Designing a minibinder for a bacterial amidase

The target is an N-acetylmuramoyl-L-alanine amidase from the Terrabacteria group, a kind of enzyme that cuts bacterial cell wall peptidoglycan.

Target sequence, possibly just one domain: MAYQDITCYDSPNYTPGRGGTQVNVIVIHWWNSPDRNPGFEGAIRTLCNPAVGTSAHCVAEAGRVAWIVNAADTAWHAGDYSVNKRSIGIECNPRMSSADLETIAQLIANIRRDYGWRIPLAKHNDFYNTACPGTYAGKLAWLDARAEDIRRGAPAKVTPKADPAPAPGKLAEDGILGVASWKKIQAHLRTPQDGTISDQVAEKQEYYPAIMEADPCPAQFGNGDDGSQAIRELQARLKQTQDGILGPTTIRAWQANLHQTQDGYLGENTAQAIQHALNTKGWMW

Starting binder, a helical 64-residue design: MRLERYLEAIRRKLQFVRRVIELIEEGRESEIAEFLGYNDPESIIKQARDMYEDLRENIDEYLR

In silico complex, binder last:
């Protein structure tokens, strides 16, 4: 399955969590009518604009998918809040080429694989008085069937196929967890994206050589009384004590979710796994 | 912290409601459906109310 997975954009137009509601539908949108098509980047810009008050989880077209709201959160896309709480919203290129449809089917397959069942598809205008999703309304059956063909041929977890050359916005997977890596981690955690982890304690630095090797180094040392907001949120996602101090217990929990050796040592291999997750899906907690 | 983030989301939704009202008052209703993705300004107010009711019903979840 070969599409670029873009995770460097974040929409503020969402509600944290889903209030315990399970996802039970994938809603297909087109990001505008064909005669008003702003393009992939234009759609992302609009859906990430706080003044617009709408979003989606994904913006998708031939060869690339941007995740702009975390799947665990409620994106404002359906025009009906109860539907928003229980759905994943995908904004599709209105061009609707065969390559667009194939990438969207691959995305649906990946979502179904992550959730472990054949989440049904619906049209935006099943839930709201709108022309959306236009011509995609006639393609839901094809997308549903194609996604299942793809899902049956893939493992339980999916690593999207990378482009031969690095796509714009991707990290180098160099095993050095520097400022660029931390800005993307922080974007996924929804904390300030300054590329630093503040108020760490110096005696813990031996446990994260991949951070310490970076120039400039993301770690900022202090007495640890406050810790880092980013580390507290990471710990919350990993179900660890939220003291804001990066250490071996938190690193082992992170490694477990990355399918790495749980040695509590954030070295080159763990850093590469984090960078790979950031480049592909953000599935790392 | 989850409650604080949720209240911020409600505040942003209310700012959006206010923007929709401003567009109506400026005679720019056609921009709501095209630009902001809504055909019915009343449904936008209902969504904000539904978010408030969701917070009320699930406040313990957000305090956790």
């Amino acid at each position: 399955m070969a599409y670029q997975d873009i995770t460097c954009y974040d929409s503020p137009n969402y509600t944290p969590g889903r209030g315990g509601t399970q996802v039970n539908v994938i809603v297909i949108h087109w990001w505008n009518s064909p005669d008003r098509n702003p393009g992939f980047e234009g759609a992302i810009r609009t859906l990430c604009n706080p003044a617009v008050g709408t979003s989606a989880h994904c913006v998708a077209e031939a060869g690339r998918v941007a995740w702009i709201v975390n799947a665990a959160d409620t994106a404002w896309h359906a025009g009906d809040y109860s539907v928003n709480k229980r759905s994943i919203g995908i904004e599709c290129n209105p061009r609707m080429s065969s390559a667009d449809l194939e990438t969207i089917a691959q995305l649906i397959a990946n979502i179904r694989r992550d959730y472990g069942w054949r989440i049904p598809l619906a049209k935006h205008n099943d839930f709201y008085n709108t022309a959306c999703p236009g011509t995609y309304a006639g393609k839901l059956a094809w997308l549903d069937a194609r996604a299942e063909d793809i899902r049956r041929g893939a493992p339980a977890k999916v690593t999207p196929k990378a482009d031969p050359a690095p796509a714009p916005g991707k990290l180098a997977e160099d095993g050095i967890l520097g400022v660029a890596s931390w800005k993307k981690i922080q974007a996924h955690l929804r904390t300030p994206q300054d590329g630093t982890i503040s108020d760490q304690v110096a005696e813990k630095q031996e446990y994260y050589p991949a951070i310490m090797e970076a120039d400039p180094c993301p770690a900022q040392f202090g007495n640890g009384d406050d810790g880092s907001q980013a580390i507290r949120e990471l710990q919350a996602r990993l179900k660890q004590t939220q003291d804001g101090i990066l250490g071996p217990t938190t690193i082992r929990a992170w490694q477990a979710n990355l399918h790495q050796t749980q040695d509590g040592y954030l070295g080159e291999n763990t850093a590469q796994a984090i960078q790979h997750a950031l480049n592909t899906k953000g599935w790392m907690w | 912290m989850r409650l604080e983030r949720y209240l911020e989301a409600i505040r942003r939704k209310l700012q959006f409601v206010r923007r929709v009202i401003e567009l109506i008052e400026e005679g720019r209703e056609s921009e709501i459906a095209e630009f902001l993705g809504y055909n019915d300004p009343e449904s936008i107010i209902k969504q904000a109310r539904d978010m408030y009711e969701d917070l009320r019903e699930n406040i313990d979840e957000y305090l956790r």

The target site is mostly loops, including P12, Y14 to G20, W76 to D80 and Y128, along with helical residues such as P50 to V52, Y81 and K85. All structures and binding effects here are a prediction model's informed guesses, not measurements. Each design is built on and compared with the best so far, called the reference. At first that is the starting binder, which has no reliably predicted position on the target.

What do A9S in binder helix 1, N39L in a loop and L63F in helix 3 do to the interaction?

Result: They are predicted to loosen it, and are dropped. Neither design docks convincingly, so contacts cannot explain the loss.

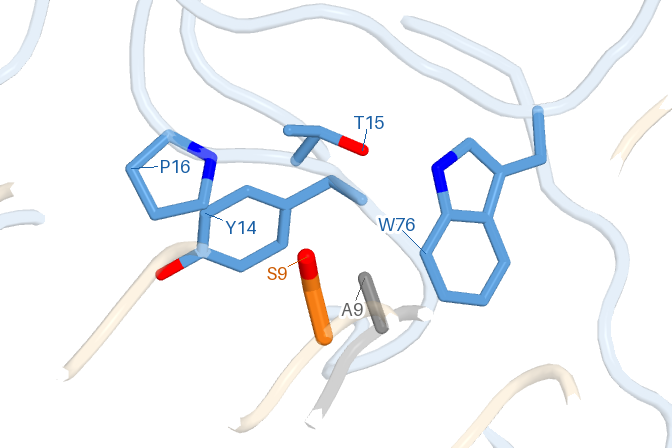
A9S near target Y14, T15, P16 and W76, with the old side chain gray, the new one orange and target residues blue. Each close-up shows one of several predicted models, with close polar atoms joined by dashes; only those that persist from model to model count as bonds in the text.

Relative to the reference, would M51R in helix 3 be expected to raise or lower binding?

Result: Lower it, most likely, so methionine stays. Arginine puts a charge in place of a hydrophobic side chain, but with both poses uncertain, its surroundings are unknown.

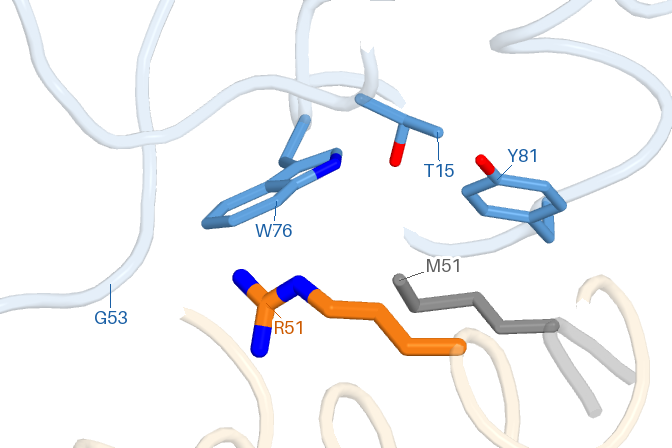
M51R near target T15, G53, W76 and Y81.

Does a design with L63F alone retain less affinity than the reference?

Result: Yes, its predicted affinity is lower. A larger, aromatic side chain at the end of helix 3 leaves the placement unresolved, and the starting binder remains the reference.

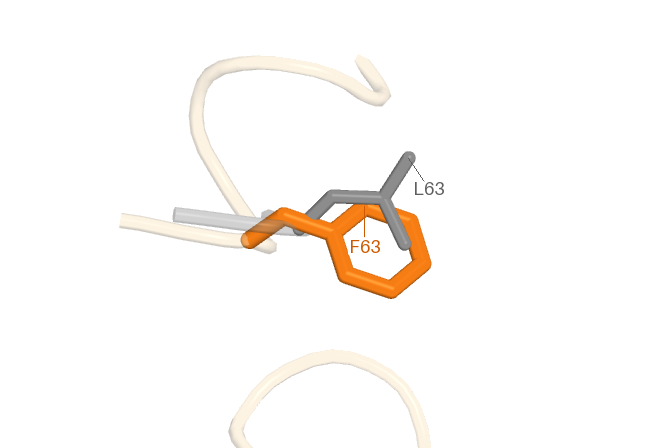
L63F, with no target residue close enough to draw.

What does N58Q in helix 3 do to the interaction?

Result: It loosens the modelled interaction and is discarded. Glutamine extends the same amide by one carbon, but there is still no dependable pose to interpret.

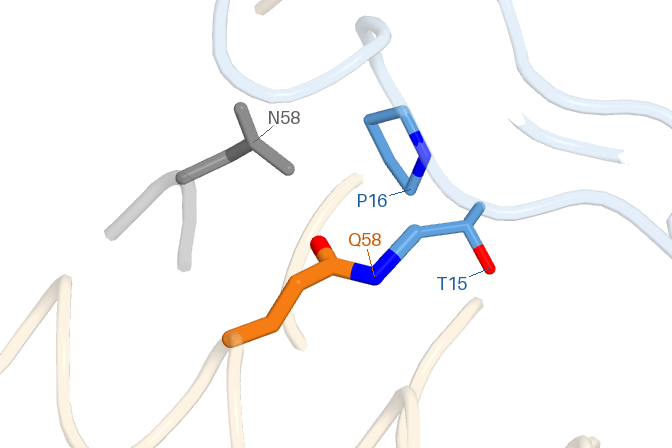
N58Q near target T15 and P16, with the old binder laid onto the new pose.

Would F16H in helix 1 be expected to raise or lower binding?

Result: Raise it, most likely, and this design becomes the reference. The binder now takes a definite position, with its H16 hydrogen bonding to the backbone of target P50 and resting against G53 and W76. Histidine keeps a flat ring while adding polar nitrogens, which plausibly suits a patch of exposed backbone.

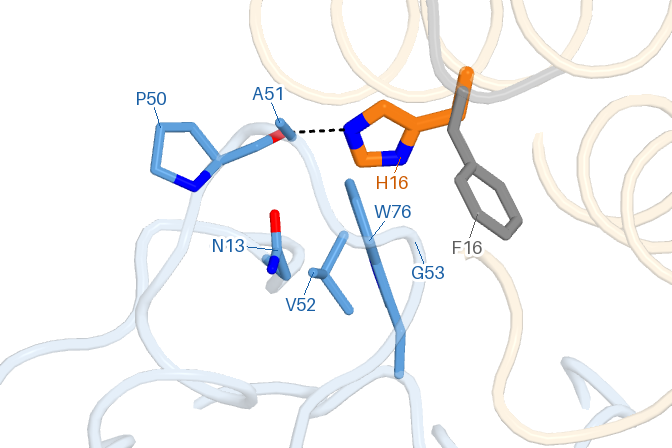
F16H near target N13, P50, A51, V52, G53 and W76.

Does Y62Q, in helix 3, leave less affinity than the reference has?

Result: Yes, the prediction is weaker, so tyrosine stays. Binder Y62 lies against target G19, and with glutamine the pose becomes uncertain. Glycine leaves its backbone accessible, and a broad ring probably covers it better than a flexible amide.

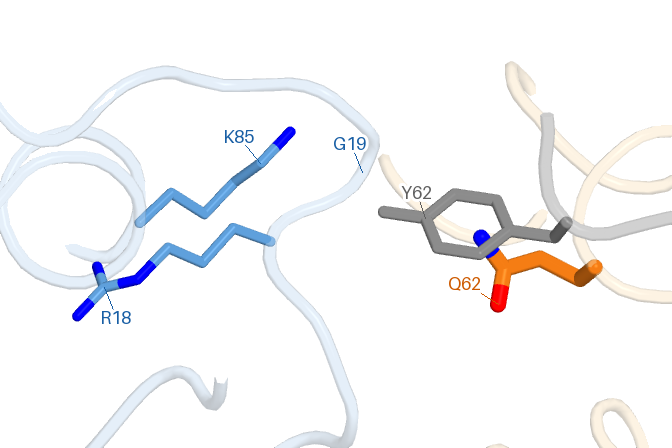
Y62Q near target R18, G19 and K85.

What does R12E in helix 1 do to the interaction?

Result: It is predicted to loosen it greatly, and is rejected. Binder R12 hydrogen bonds to the backbone of target P12 and leans on P12 and W76. With glutamate, no reliable pose remains. Shorter and negatively charged, it cannot donate a hydrogen bond to a backbone carbonyl, a likely reason for the loss.

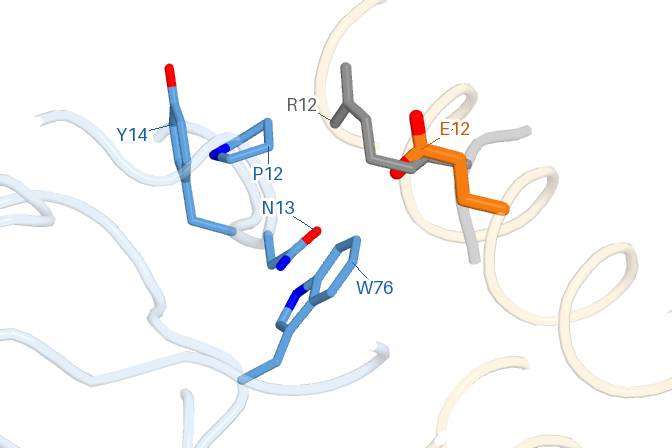
R12E near target P12, N13, Y14 and W76, with the variant laid onto the earlier pose.

Would Y38W in the loop, with M51I and E61H in helix 3, be expected to raise or lower binding?

Result: Lower it sharply, by the prediction, so none is kept. In the reference, binder Y38 meets target Y128, M51 meets target W76 and Y81, and E61 meets target G19. The new design has no settled placement. A bulkier ring or a branched side chain might fit poorly, but no single change can be blamed.

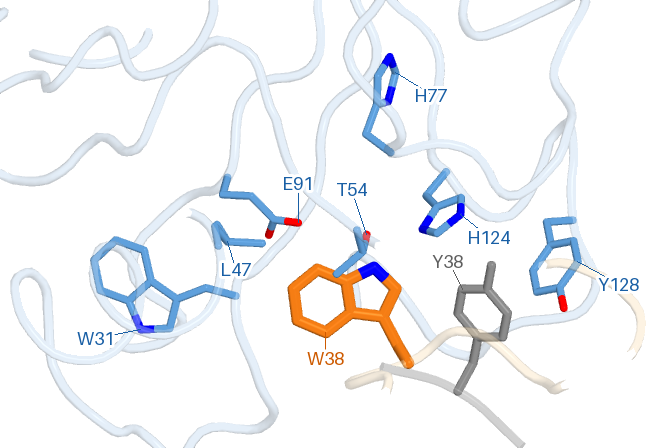
Y38W near target W31, L47, T54, H77, E91, H124 and Y128.

Does the R2L design retain less affinity than the reference?

Result: No, it is predicted to hold more, and R2L carries forward. At the start of binder helix 1, arginine has no consistent partner, whereas leucine sits against target P16. Matching a hydrophobic side chain to proline's nonpolar ring probably helps. Binder Q47 also gains contact with target Y81.

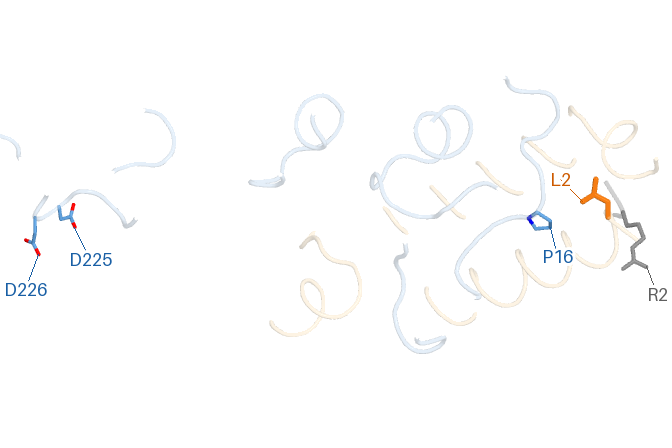
R2L near target P16, D225 and D226.

What does Y6F in helix 1 do to the interaction?

Result: It tightens the modelled interaction and joins the reference. Either ring touches target T15, so the hydroxyl seems dispensable. Elsewhere, binder D54 gains a hydrogen bond to target Y81, while binder F35 loses contact with target V52. The local contact alone does not explain the gain.

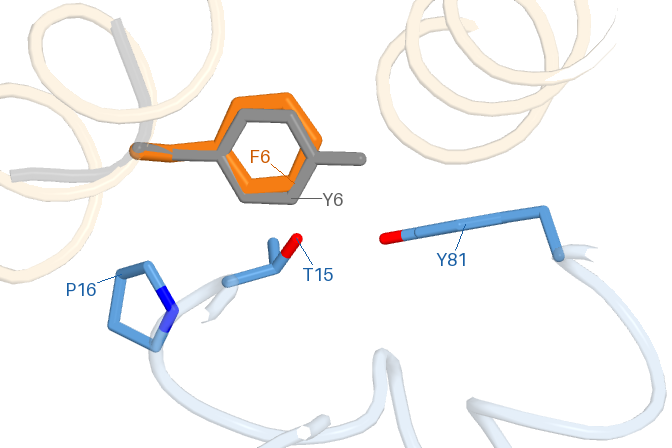
Y6F near target T15, P16 and Y81.

Would F35V in helix 2, with M51L and N58H in helix 3, be expected to raise or lower binding?

Result: Lower it, and the computed drop is large, so the reference stands. The pose becomes unreliable, where before binder F35 touched target A51, M51 touched target W76 and Y81, and N58 touched target G19. Methionine's flexibility may matter beside those aromatic rings, but this design does not isolate it.

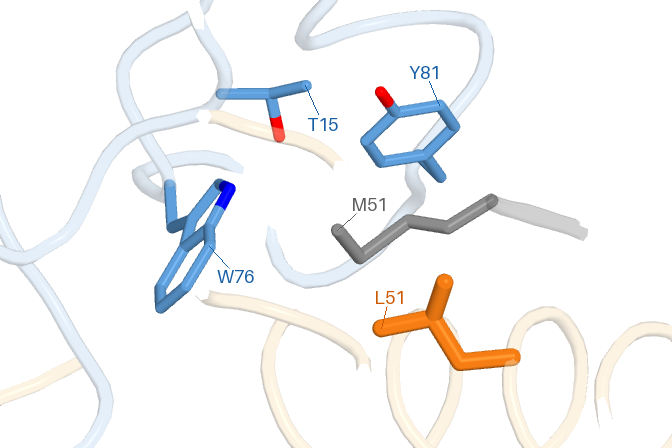
M51L near target T15, W76 and Y81, with the variant laid onto the earlier pose.

Does a design with R12W and K13R in helix 1 and Y62N in helix 3 retain less affinity?

Result: Yes, far less is predicted, and all are dropped. In the reference, binder R12 and K13 both touch target W76, R12 also meets target P12, and binder Y62 covers target G19 and hydrogen bonds to its backbone. The new design cannot be placed with confidence. This fits the earlier losses at positions 12 and 62, though each change's share is unknown.

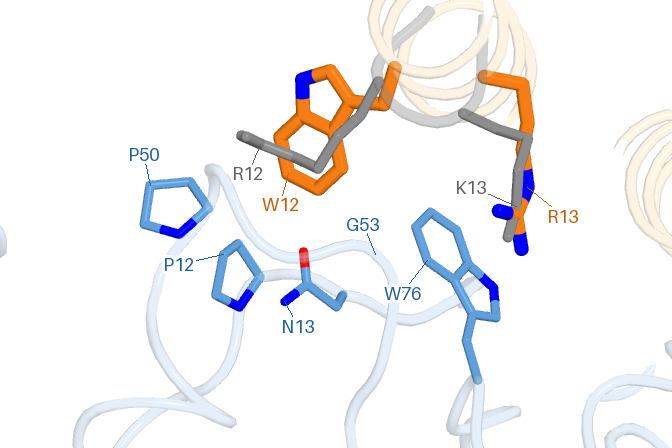
R12W and K13R near target P12, N13, P50, G53 and W76, with the variant laid onto the earlier pose.

What do I24V in helix 1, F35M in helix 2 and D40S in the loop do to the interaction?

Result: They are predicted to tighten it, and all carry forward. Binder position 24 has no lasting target contact either way. M35 only grazes target A51 and V52, where F35 rested on A51, and S40 merely brushes target Y128, to which D40 hydrogen bonded.

Binder S43 now bonds to Y128 instead, binder H16 trades the backbone of target P50 for that of A51, and binder D54 loses its bond to target Y81. The benefit may lie in this rearrangement, but it cannot be assigned to one change.

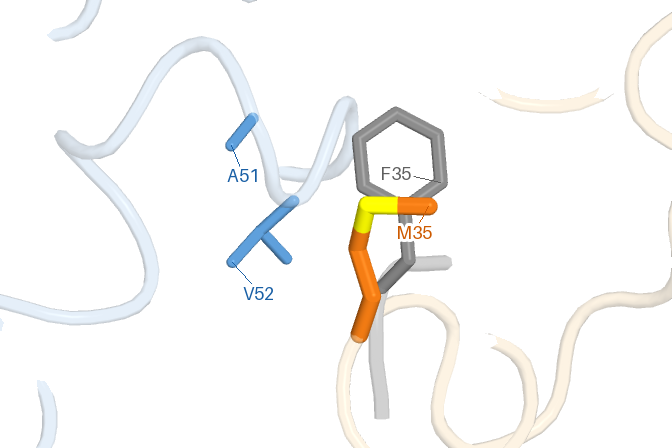
F35M near target A51 and V52.

Would R5N in helix 1 be expected to raise or lower binding?

Result: Lower it, most likely, so arginine stays. Both side chains touch target P16, but short, neutral asparagine cannot keep the salt bridge to target D73. That probably outweighs a new hydrogen bond from the backbone of binder Y38 to target Y128.

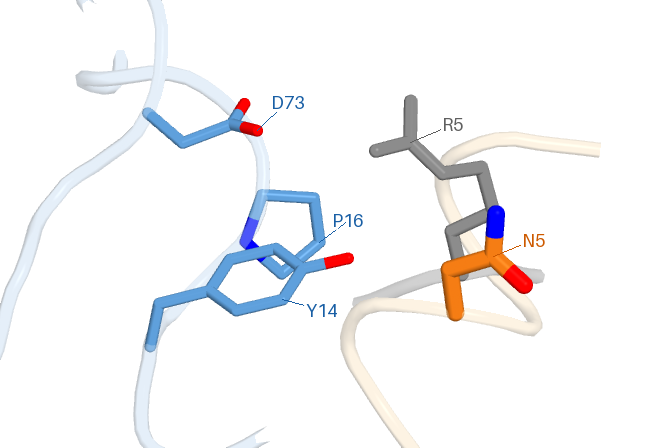
R5N near target Y14, P16 and D73.

Does K13F, in helix 1, leave less affinity than the reference has?

Result: No, predicted affinity is about the same, and the reference is unchanged. Phenylalanine lies against target W76, as lysine does. Binder F6 and A9 gain contact with target P16 and T15 respectively, and the binder's Y38 backbone bonds to target Y128. Losses seem to offset this: binder R5 gives up its salt bridge to target D73, R12 its packing against target P12, and H16 its bond to the target's V52 backbone.

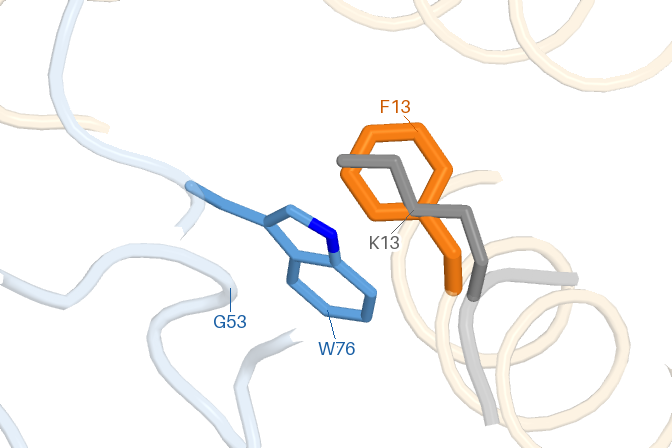
K13F near target G53 and W76.

What do L2R in helix 1, N39Q in the loop and D50A in helix 3 do to the interaction?

Result: They loosen the modelled interaction and are not kept. Binder R2 only skims target P16, where leucine packed. Q39 settles against target G79, which N39 just brushed, and A50 keeps aspartate's contact with target Y81.

Binder S43 gains a hydrogen bond to the target's G79 backbone, D54 regains its bond to target Y81, and H16 switches from target A51 back to P50. However, binder R5 loses its salt bridge and R12 its bond to the target's Y14 backbone. Undoing R2L is a plausible but unproven cause.

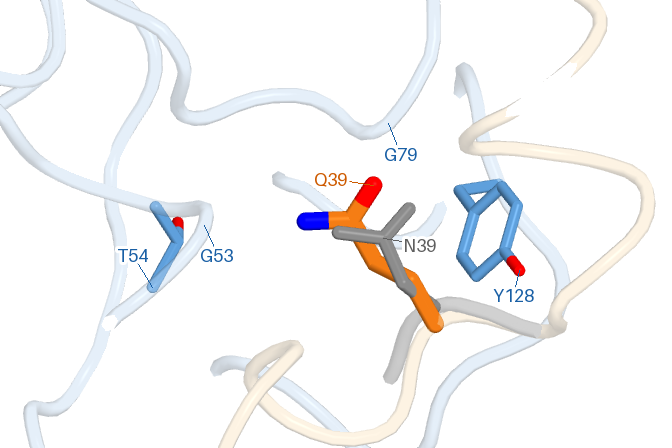
N39Q near target G53, T54, G79 and Y128, with the old binder laid onto the new pose.

The best design overall carries R2L, Y6F, F16H, I24V, F35M and D40S. It is predicted to bind far better than the start, with a confidently modelled interface.

Final sequence: MLLERFLEAIRRKLQHVRRVIELVEEGRESEIAEMLGYNSPESIIKQARDMYEDLRENIDEYLR

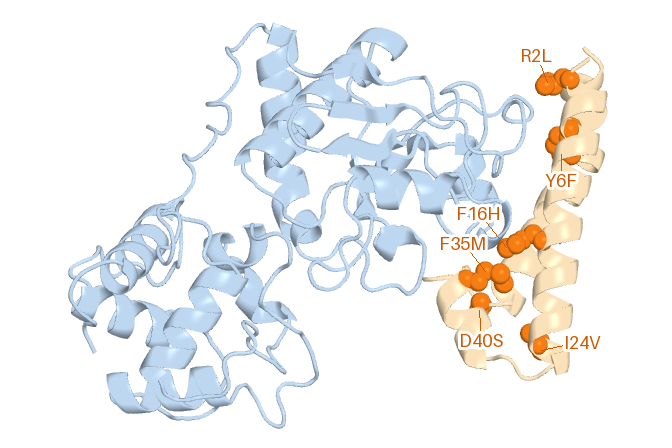
The final complex, with the target pale blue, the binder pale orange and side chains that differ from the start as orange spheres.

So what does this target want? On binder helix 1, the predictions favor hydrophobic L2 and F6 against target P16 and T15, a long, positive R5 reaching target D73, and hydrogen bond donors for exposed backbone: R12 for target P12 and Y14, and H16 for target A51 and V52. Position 13 accepts lysine or phenylalanine against target W76.

Further along, the favored binder meets target Y128 with aromatic Y38 and small, polar S43, lays flexible M51 against target W76 and Y81, pairs acidic D54 with target K85, and covers target G19 with the Y62 ring. Of these, only Y62 is tested alone in a docked design. The predictions argue against glutamate at binder position 12, asparagine at 5, glutamine at 62 and arginine at 2, and suggest caution at 51, where every design that replaces methionine fares worse.